Design review of a minibinder against a Thiohalophilus methyltransferase

The binder covers a surface of methylated-DNA--[protein]-cysteine S-methyltransferase from Thiohalophilus where an N-terminal strand lies beside an alanine-rich helix and the loop that follows it. The patch is largely nonpolar, with charged residues at its margins.

Target sequence: MTISRFQITVPPGTLAVTLNGEVITGIDLHARPLQRLPAASRDAEKRVAAELAAYFVDAAAPLAWPLQFAGSDYQLRVWRALRAIPAGKVKTYGQLAAEIGGCAQAVGNACRQNPIPIYIPCHRVVARGGIGGFAGKTAGQPIRLKRWLLQHEGVVLTA

The starting binder is helical and 66 residues long: SGFFTDFFKRSPLYNFLPKDIAEAAVRELERLDKKYAGKGLSEAEYRKILRKVAGKYYVEPWDRNQ

This is the structural model for those sequences.
């Protein structure tokens, strides 16, 4: 199997996407373009890039490309449940915990370890009193990206 | 202007793409607005077409951040 990586720069930042053969295994989020990481060149990479571009023009566009990810039994339960949250909807950490077991903190821990953000939409899980964290942070560039994604998806973050 | 052009211009990609690429996309979308005018397409059908066009005009801006 061939591991490849490419970057795509989108309005909120840069996504470094990792594939194993034809399937996505990782996405890393960056504020700026990366040195020495190429743009999409293989057919699979170009199709993933096109799917992401469609999402950034229209938040309802499907993100359906095959994924491959591994984790603990609990992490997998959380990540699979995240994939069921549609664009424009959110759940709290506590709501998700009530559905799949564990507690809000355990859900939050699994969200921080999300290998494929955006495709596994951990940004759609929020704290009861506000936006919560993203990529292990509660402020700064990561939280600005979470807010951007939710607003793009039509979520009203404050009442 | 029509549905395709209005939707694209409100999207995050319009101001993000290089001006010449965005203008080329707008020209194609204006043509499609005329082509589909009065055809009774649903919003979902319009959005499906728009997504395909967006993928065509995507620019990887490796060089543009210099």
């Amino acid at each position: 199997m061939t591991i490849s990586r490419f970057q795509i720069t989108v309005p909120p930042g840069t996504l470094a996407v990792t594939l194993n053969g034809e399937v996505i295994t990782g996405i890393d989020l960056h504020a700026r373009p990366l040195q020495r990481l190429p743009a999409a060149s293989r057919d699979a990479e170009k199709r993933v890039a096109a799917e992401l571009a469609a999402y950034f023009v229209d938040a309802a566009a499907p993100l359906a490309w095959p994924l491959q990810f591994a984790g603990s039994d609990y992490q997998l339960r959380v990540w699979r449940a995240l994939r069921a949250i549609p664009a424009g909807k959110v759940k709290t950490y506590g709501q998700l915990a009530a559905e799949i077991g564990g507690c809000a903190q355990a859900v939050g821990n699994a969200c921080r370890q999300n290998p494929i953000p955006i495709y596994i939409p951990c940004h759609r899980v929020v704290a009861r009193g506000g936006i919560g964290g993203f990529a292990g942070k509660t402020a700064g560039q990561p939280i600005r990206l979470k807010r951007w994604l939710l607003q793009h998806e039509g979520v009203v973050l404050t009442a | 202007s029509g549905f395709f052009t209005d939707f694209f211009k409100r999207s995050p990609l319009y101001n993000f793409l290089p001006k010449d690429i965005a203008e080329a996309a707008v020209r194609e979308l204006e043509r499609l607005d005329k082509k589909y005018a009065g055809k009774g397409l649903s919003e979902a059908e319009y959005r499906k077409i728009l997504r395909k066009v967006a993928g065509k005009y995507y620019v990887e801006p490796w060089d543009r951040n210099q």

All structures and effects on binding described here are computed estimates, and none has been measured.

At the start, the binder's Phe8, Ser11, Leu13 and Ala54 gather around target Val57, while its Pro12 and Phe16 lie against target Pro11. The binder's fourth helix offers Arg47 and Arg51 to target Asp58 and reaches the strand with Tyr58, Glu60 and Trp62. Each candidate carries mutations to the reference, meaning the best binder so far, which is initially this one.

The likely effect of Phe7Leu/Phe8Met is that binding gets much weaker. In the reference, these first-helix rings rest on target Asp58 and Val57, respectively. The replacements are still hydrophobic, yet the candidate cannot be placed reliably on the target. Side-chain shape may matter here, though neither mutation can be blamed alone.

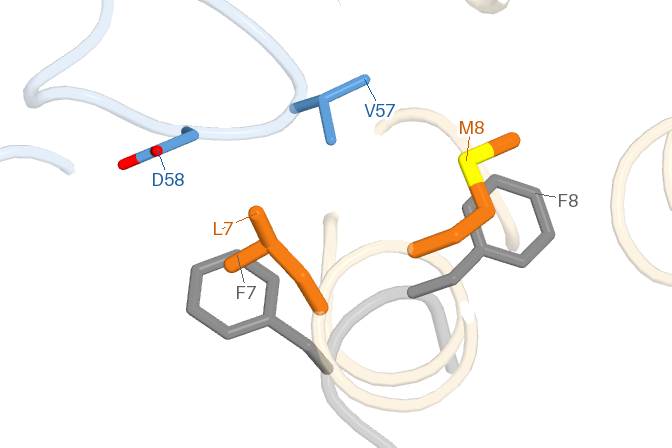
Phe7Leu/Phe8Met beside target Val57 and Asp58, with old side chains in gray, new ones in orange and target residues in blue. Dashes in these pictures mark polar contacts in a single prediction; the description keeps to bonds found in a majority of the models.

Arg47Ile/Arg51His is predicted to be a large regression from the reference. Both arginines form salt bridges with target Asp58, and Arg51 also lies across target Ala54, Ala61 and Pro62. No dependable complex emerges, plausibly because neither replacement offers the aspartate a full positive charge.

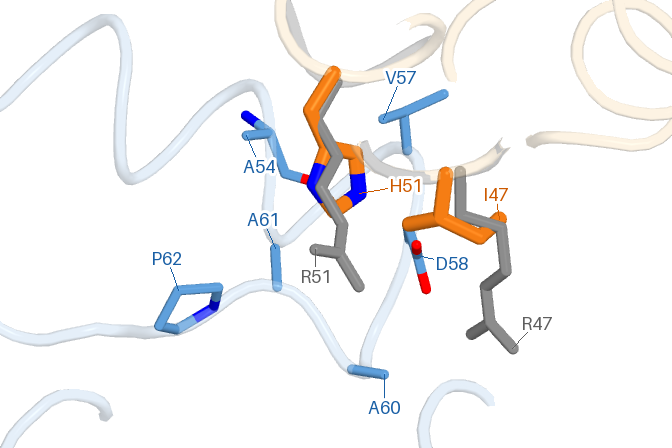
Arg47Ile/Arg51His overlaid on the reference pose, near target Ala54, Asp58, Ala61 and Pro62.

Under Leu13Arg/Ala54Glu, predicted affinity for the target goes down sharply. Binder Leu13 normally touches target Pro11, Phe56 and Val57, and binder Ala54 meets the same valine. The candidate has no clear binding position, which suggests that this nonpolar patch cannot repay the cost of burying charges.

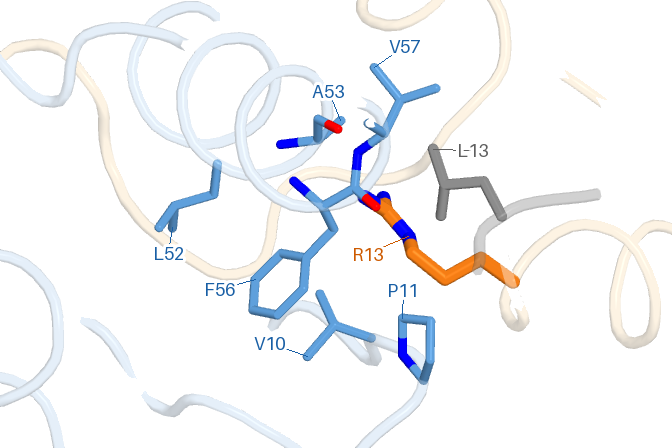
Leu13Arg overlaid on the reference pose, near target Pro11, Phe56 and Val57.

With Arg47Gly/Arg51Met/Glu60Arg, binding is expected to get much weaker. The mutations remove both arginines at target Asp58, along with the glutamate that hydrogen-bonds to the backbone of target Ile8. Glycine may also loosen the helix, but the complex is too uncertain to show new contacts.

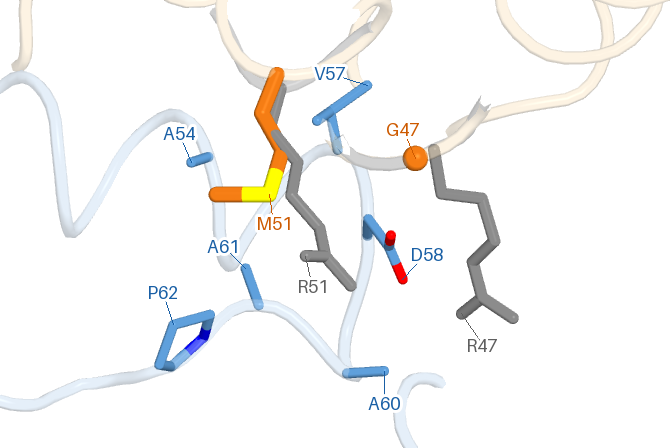
Arg47Gly and Arg51Met overlaid on the reference pose, near target Ala54, Asp58 and Ala61.

Phe16Asp/Arg51Lys/Gly55Phe is a large computed step back. Binder Phe16 covers target Thr9, Val10 and Pro11, binder Arg51 pairs with target Asp58, and binder Gly55 just grazes target Ala50. No convincing pose remains. An acid on a mostly nonpolar stretch, a shorter cation and a bulky ring in place of glycine could each contribute.

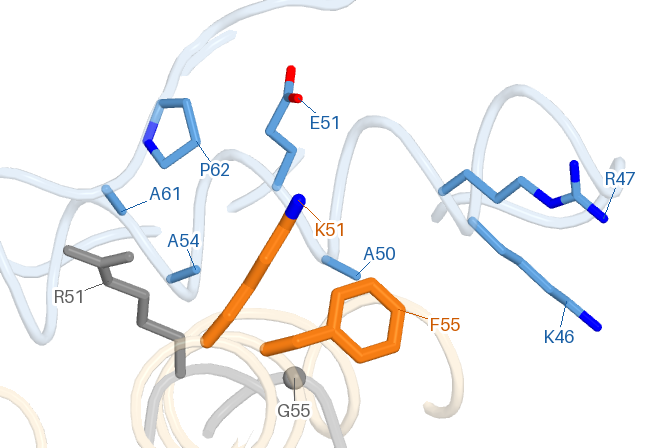
Arg51Lys and Gly55Phe overlaid on the reference pose, near target Ala50, Glu51 and Ala54.

Under Phe16Met/Glu60Ser, modelled affinity goes down. The binder shifts, and its Met16 meets target Trp148 instead of the strand. Binder Ser60 loses the glutamate's hydrogen bond to target Ile8, and binder Trp62 leaves target Pro38. A looser hold along the strand is a reasonable explanation.

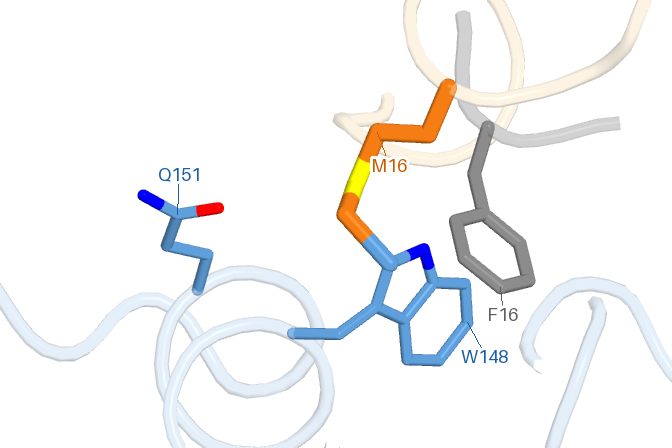
Phe16Met near target Trp148 and Gln151, with the old binder overlaid on the new pose.

The predicted effect of Arg47Leu/Ala54Leu is much weaker binding. Leucine at binder position 47 cannot keep the salt bridge to target Asp58, and at position 54 it may be too large for the space against target Val57. With no trustworthy pose, both explanations stay open.

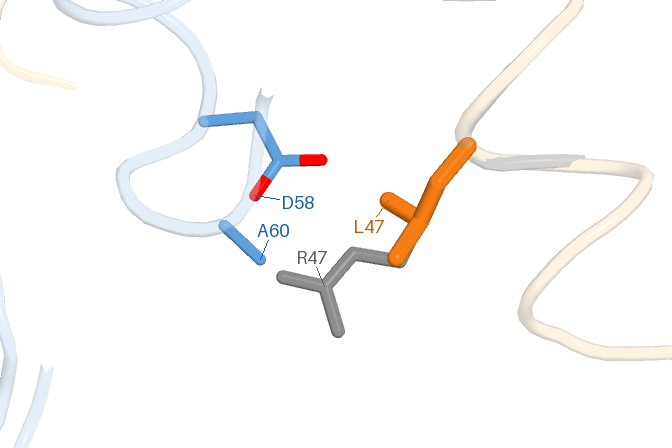
Arg47Leu overlaid on the reference pose, near target Asp58 and Ala60.

Arg51Tyr/Asp63Glu is predicted to be a large improvement, and it becomes the reference. Binder Tyr51 keeps the arginine's packing against target Ala54, Asp58, Ala61 and Pro62, replacing the salt bridge with a hydrogen bond to Asp58. A ring with a polar tip seems well suited to small nonpolar residues bordered by an acid. Binder Asp63 has no lasting partner, whereas the longer Glu63 forms a salt bridge with target Lys46. Binder Val59 also gains target Lys46 and Ala50, although contacts with target Pro38 and Ala39 lapse. Either mutation, or both, may supply the gain.

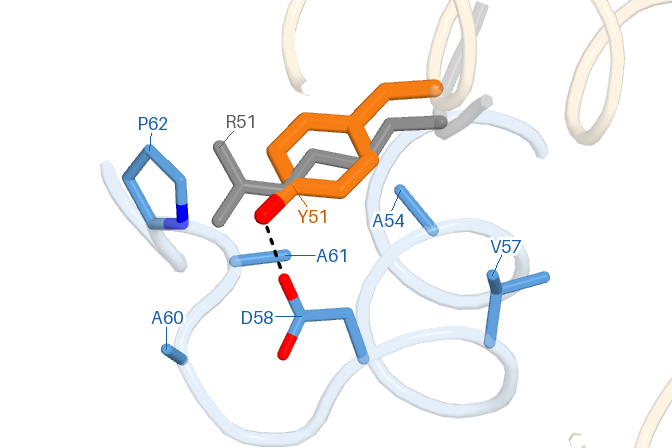
Arg51Tyr with target Ala54, Asp58, Ala61 and Pro62.

Under Tyr51Trp/Tyr58Asn, computed affinity falls steeply. Binder Trp51 retains the tyrosine's contacts. Binder Asn58 keeps only target Ala53, giving up Ile8, Ala49 and a hydrogen bond to the Thr9 backbone, and the salt bridge to target Lys46 also disappears. The visible losses lie mostly at position 58, but a cost from the larger tryptophan cannot be excluded.

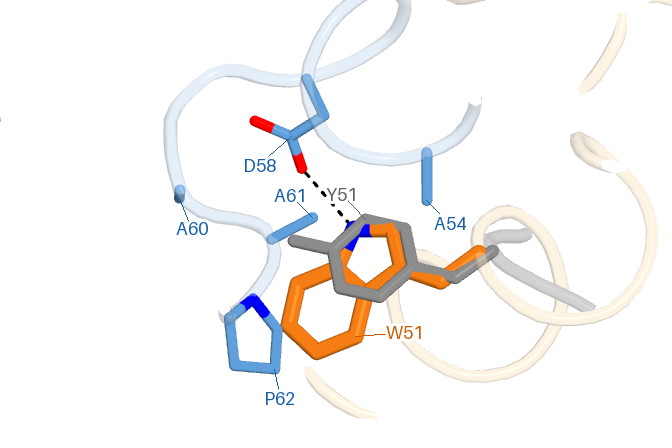
Tyr51Trp with target Ala54, Asp58, Ala61 and Pro62.

The expected effect of Phe7Ile/Phe8Tyr/Ala54Val is that binding gets stronger, and all three mutations enter the reference. Binder Val54 touches target Ala54 as well as Val57, while binder Leu13 picks up target Pro11 and Phe56. Around target Val57, the binder's Tyr8 stays in contact, Ile7 only brushes it and Leu50 withdraws. Ile7 also lacks the old contact with target Asp58. Valine may fill the gap between the helices better, though its share is not isolated.

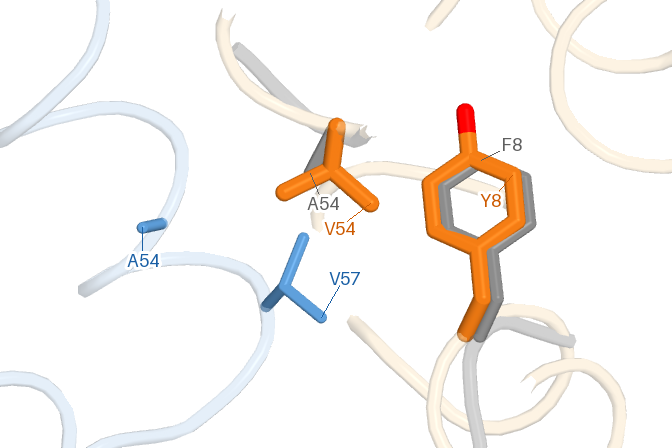
Ala54Val and Phe8Tyr with target Ala54 and Val57.

Tyr46Arg/Tyr58Ala/Pro61Phe gives essentially no predicted change, so the reference stays. Binder Ala58 loses the hydrogen bond to target Thr9 and most of the packing on target Ala49 and Ala53. Binder position 46 remains off the interface, and Phe61 only skims target Thr9. Binder Trp62, however, gains target Phe6 and a hydrogen bond to the Gln7 backbone, which may offset the losses.

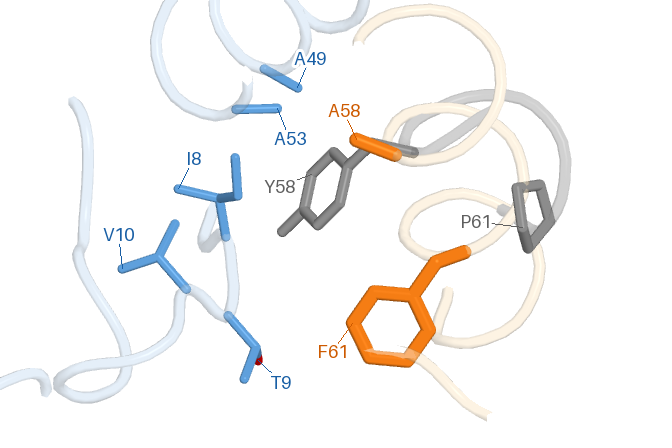
Tyr58Ala and Pro61Phe with target Thr9, Ala49 and Ala53.

Under Leu13Arg/Tyr51Phe, affinity is predicted to drop a long way. Arginine again replaces a leucine lying against target Pro11, Ala53, Phe56 and Val57, and phenylalanine lacks the hydroxyl that bonds to target Asp58. Neither candidate containing Arg13 finds a credible pose, which casts suspicion on that charge, although it is never tested alone.

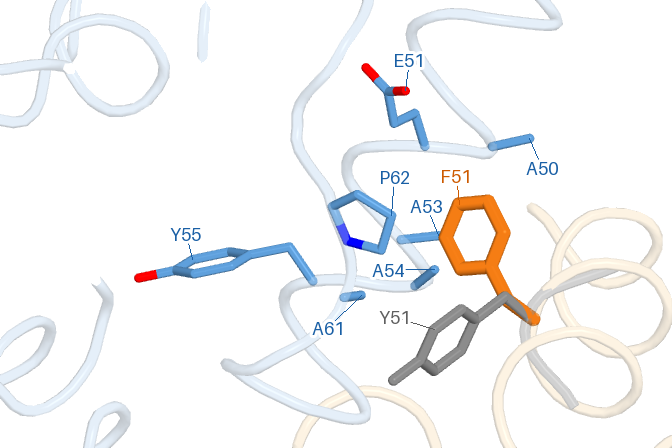
Tyr51Phe overlaid on the reference pose, near target Ala54, Ala61 and Pro62.

With Tyr46Arg/Pro61Phe, modelled binding gets stronger, and this candidate becomes the reference. The direct contacts explain little, since binder Arg46 has no stable target partner and Phe61 hardly reaches target Thr9. Binder Trp62 gains target Phe6, Glu45 and the Gln7 backbone, while binder Tyr8 and Leu13 lose some packing. Removing proline may let the helix end settle differently. This candidate differs from Tyr46Arg/Tyr58Ala/Pro61Phe only in keeping Tyr58, so the predictions prefer tyrosine to alanine there.

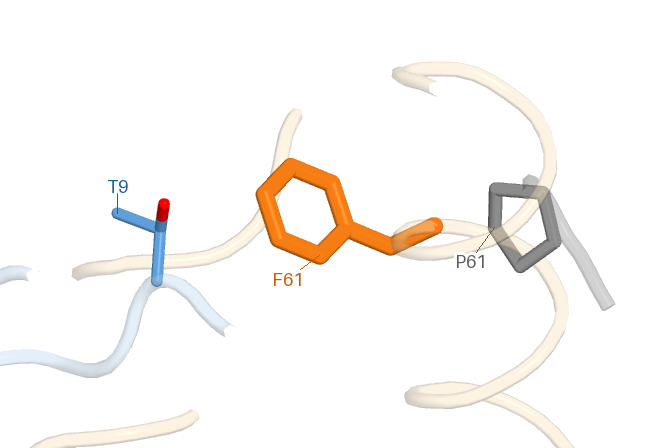
Pro61Phe with target Thr9.

Arg47Lys/Trp62Leu is computed to be about level with the reference and is not kept. Binder Lys47 preserves the salt bridge to target Asp58. Of the tryptophan's target partners, Leu62 retains only Ile8. New packing of binder Glu63 against target Lys46 and a hydrogen bond from binder Gln66 to the target Ala40 backbone may compensate.

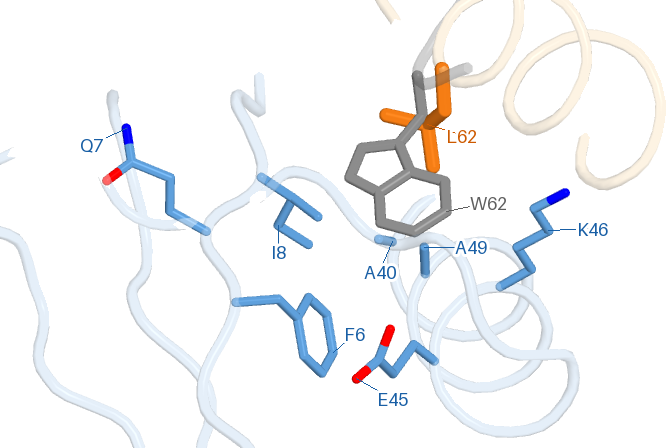
Trp62Leu with target Phe6, Gln7, Ile8, Glu45 and Lys46.

Under Tyr51Glu/Trp62Glu/Gln66His, expected affinity goes down heavily. Binder Glu51 keeps only the packing against target Ala54 and sits near the target's own Glu51, where repulsion is likely. Binder Glu62 bonds to the target Thr9 backbone but gives up the tryptophan's broad coverage. Binder His66 trades a faint contact with target Arg36 for Pro38 and Ala39, apparently too little to make up the difference.

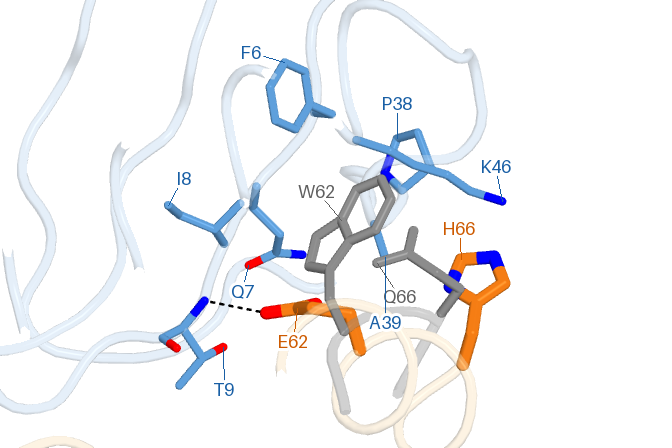
Trp62Glu and Gln66His with target Phe6, Thr9, Pro38 and Ala39.

The likely effect of Tyr58Phe/Trp62Phe is that binding gets neither stronger nor weaker, and the reference stands. The hydrogen bonds to the target backbone at Thr9 and Gln7 vanish, but both rings keep their packing, with binder Phe58 adding target Ile8 and binder Phe62 adding target Ala49. This suggests that nonpolar coverage can stand in for those bonds.

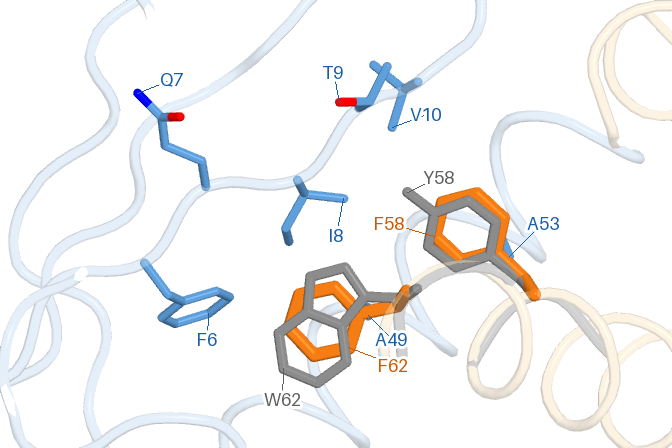
Tyr58Phe/Trp62Phe with target Phe6, Ile8, Ala49 and Ala53.

Pro12Ser/Tyr58Asn is modelled as a large regression. Binder Ser12 still touches target Pro11 but loses Trp148 and His152, aromatic side chains that suit a proline ring. Binder Asn58 again holds only target Ala53. Both mutations exchange a ring for a small polar group, and either could account for the decline.

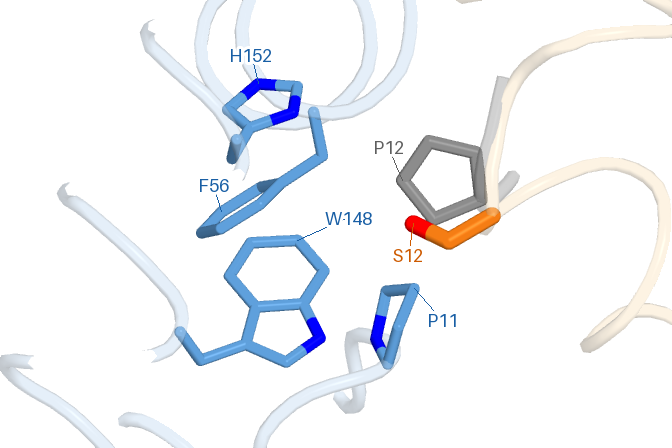
Pro12Ser with target Pro11, Trp148 and His152.

Under Ser11Glu/Tyr58Leu, predicted affinity goes down greatly. Binder Ser11 sits against target Val57, where a larger, charged residue probably fits poorly. Binder Leu58 lacks the ring and hydroxyl that tyrosine presents to target Ala49, Ala53 and Thr9. The candidate's placement is too uncertain to separate these effects.

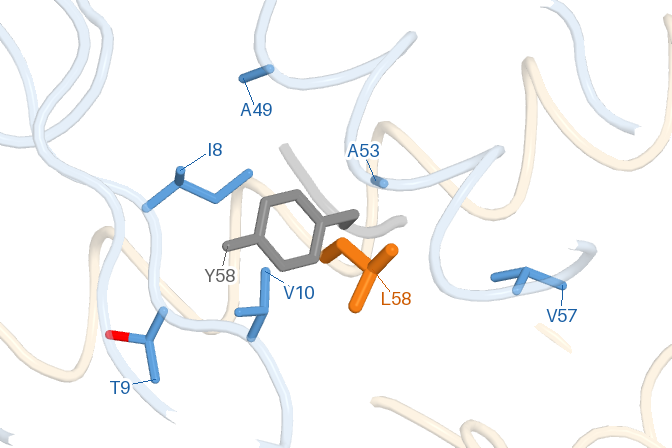
Tyr58Leu with target Ile8, Thr9, Ala49 and Ala53.

The best design overall carries Phe7Ile/Phe8Tyr/Tyr46Arg/Arg51Tyr/Ala54Val/Pro61Phe/Asp63Glu. It is predicted to bind far better than the starting binder, and its interface is modelled with confidence.

Final sequence: SGFFTDIYKRSPLYNFLPKDIAEAAVRELERLDKKYAGKGLSEAERRKILYKVVGKYYVEFWERNQ

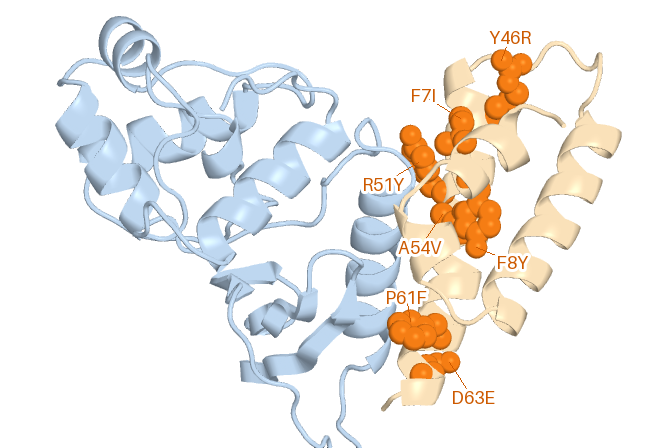
The whole final complex, with the target in pale blue, the binder in pale orange and side chains that differ from the start as orange spheres.

The predictions favor a binder that covers this target's nonpolar center and meets a charge at each end. In the center, binder Ser11, Leu13 and Val54 surround target Val57, binder Pro12 rests against target Trp148 and His152, and binder Phe16 covers target Thr9 to Pro11. At one end, target Asp58 is best served by arginine or lysine at binder position 47 and tyrosine at 51. At the other, target Lys46 takes binder Val59 and Glu63. Along the strand, the predictions favor an aromatic ring at binder position 58 and a sizeable hydrophobic residue at 62, with the backbone hydrogen bonds apparently replaceable. Binder Arg46 and Phe61 help as a pair, probably indirectly.

Because the mutations come in groups, the cautions are inferences. The predictions disfavor charges at binder positions 11, 13, 16 and 54, loss of the positive charge at 47, acids at 51 and 62, and small polar residues in place of the rings at 12 and 58.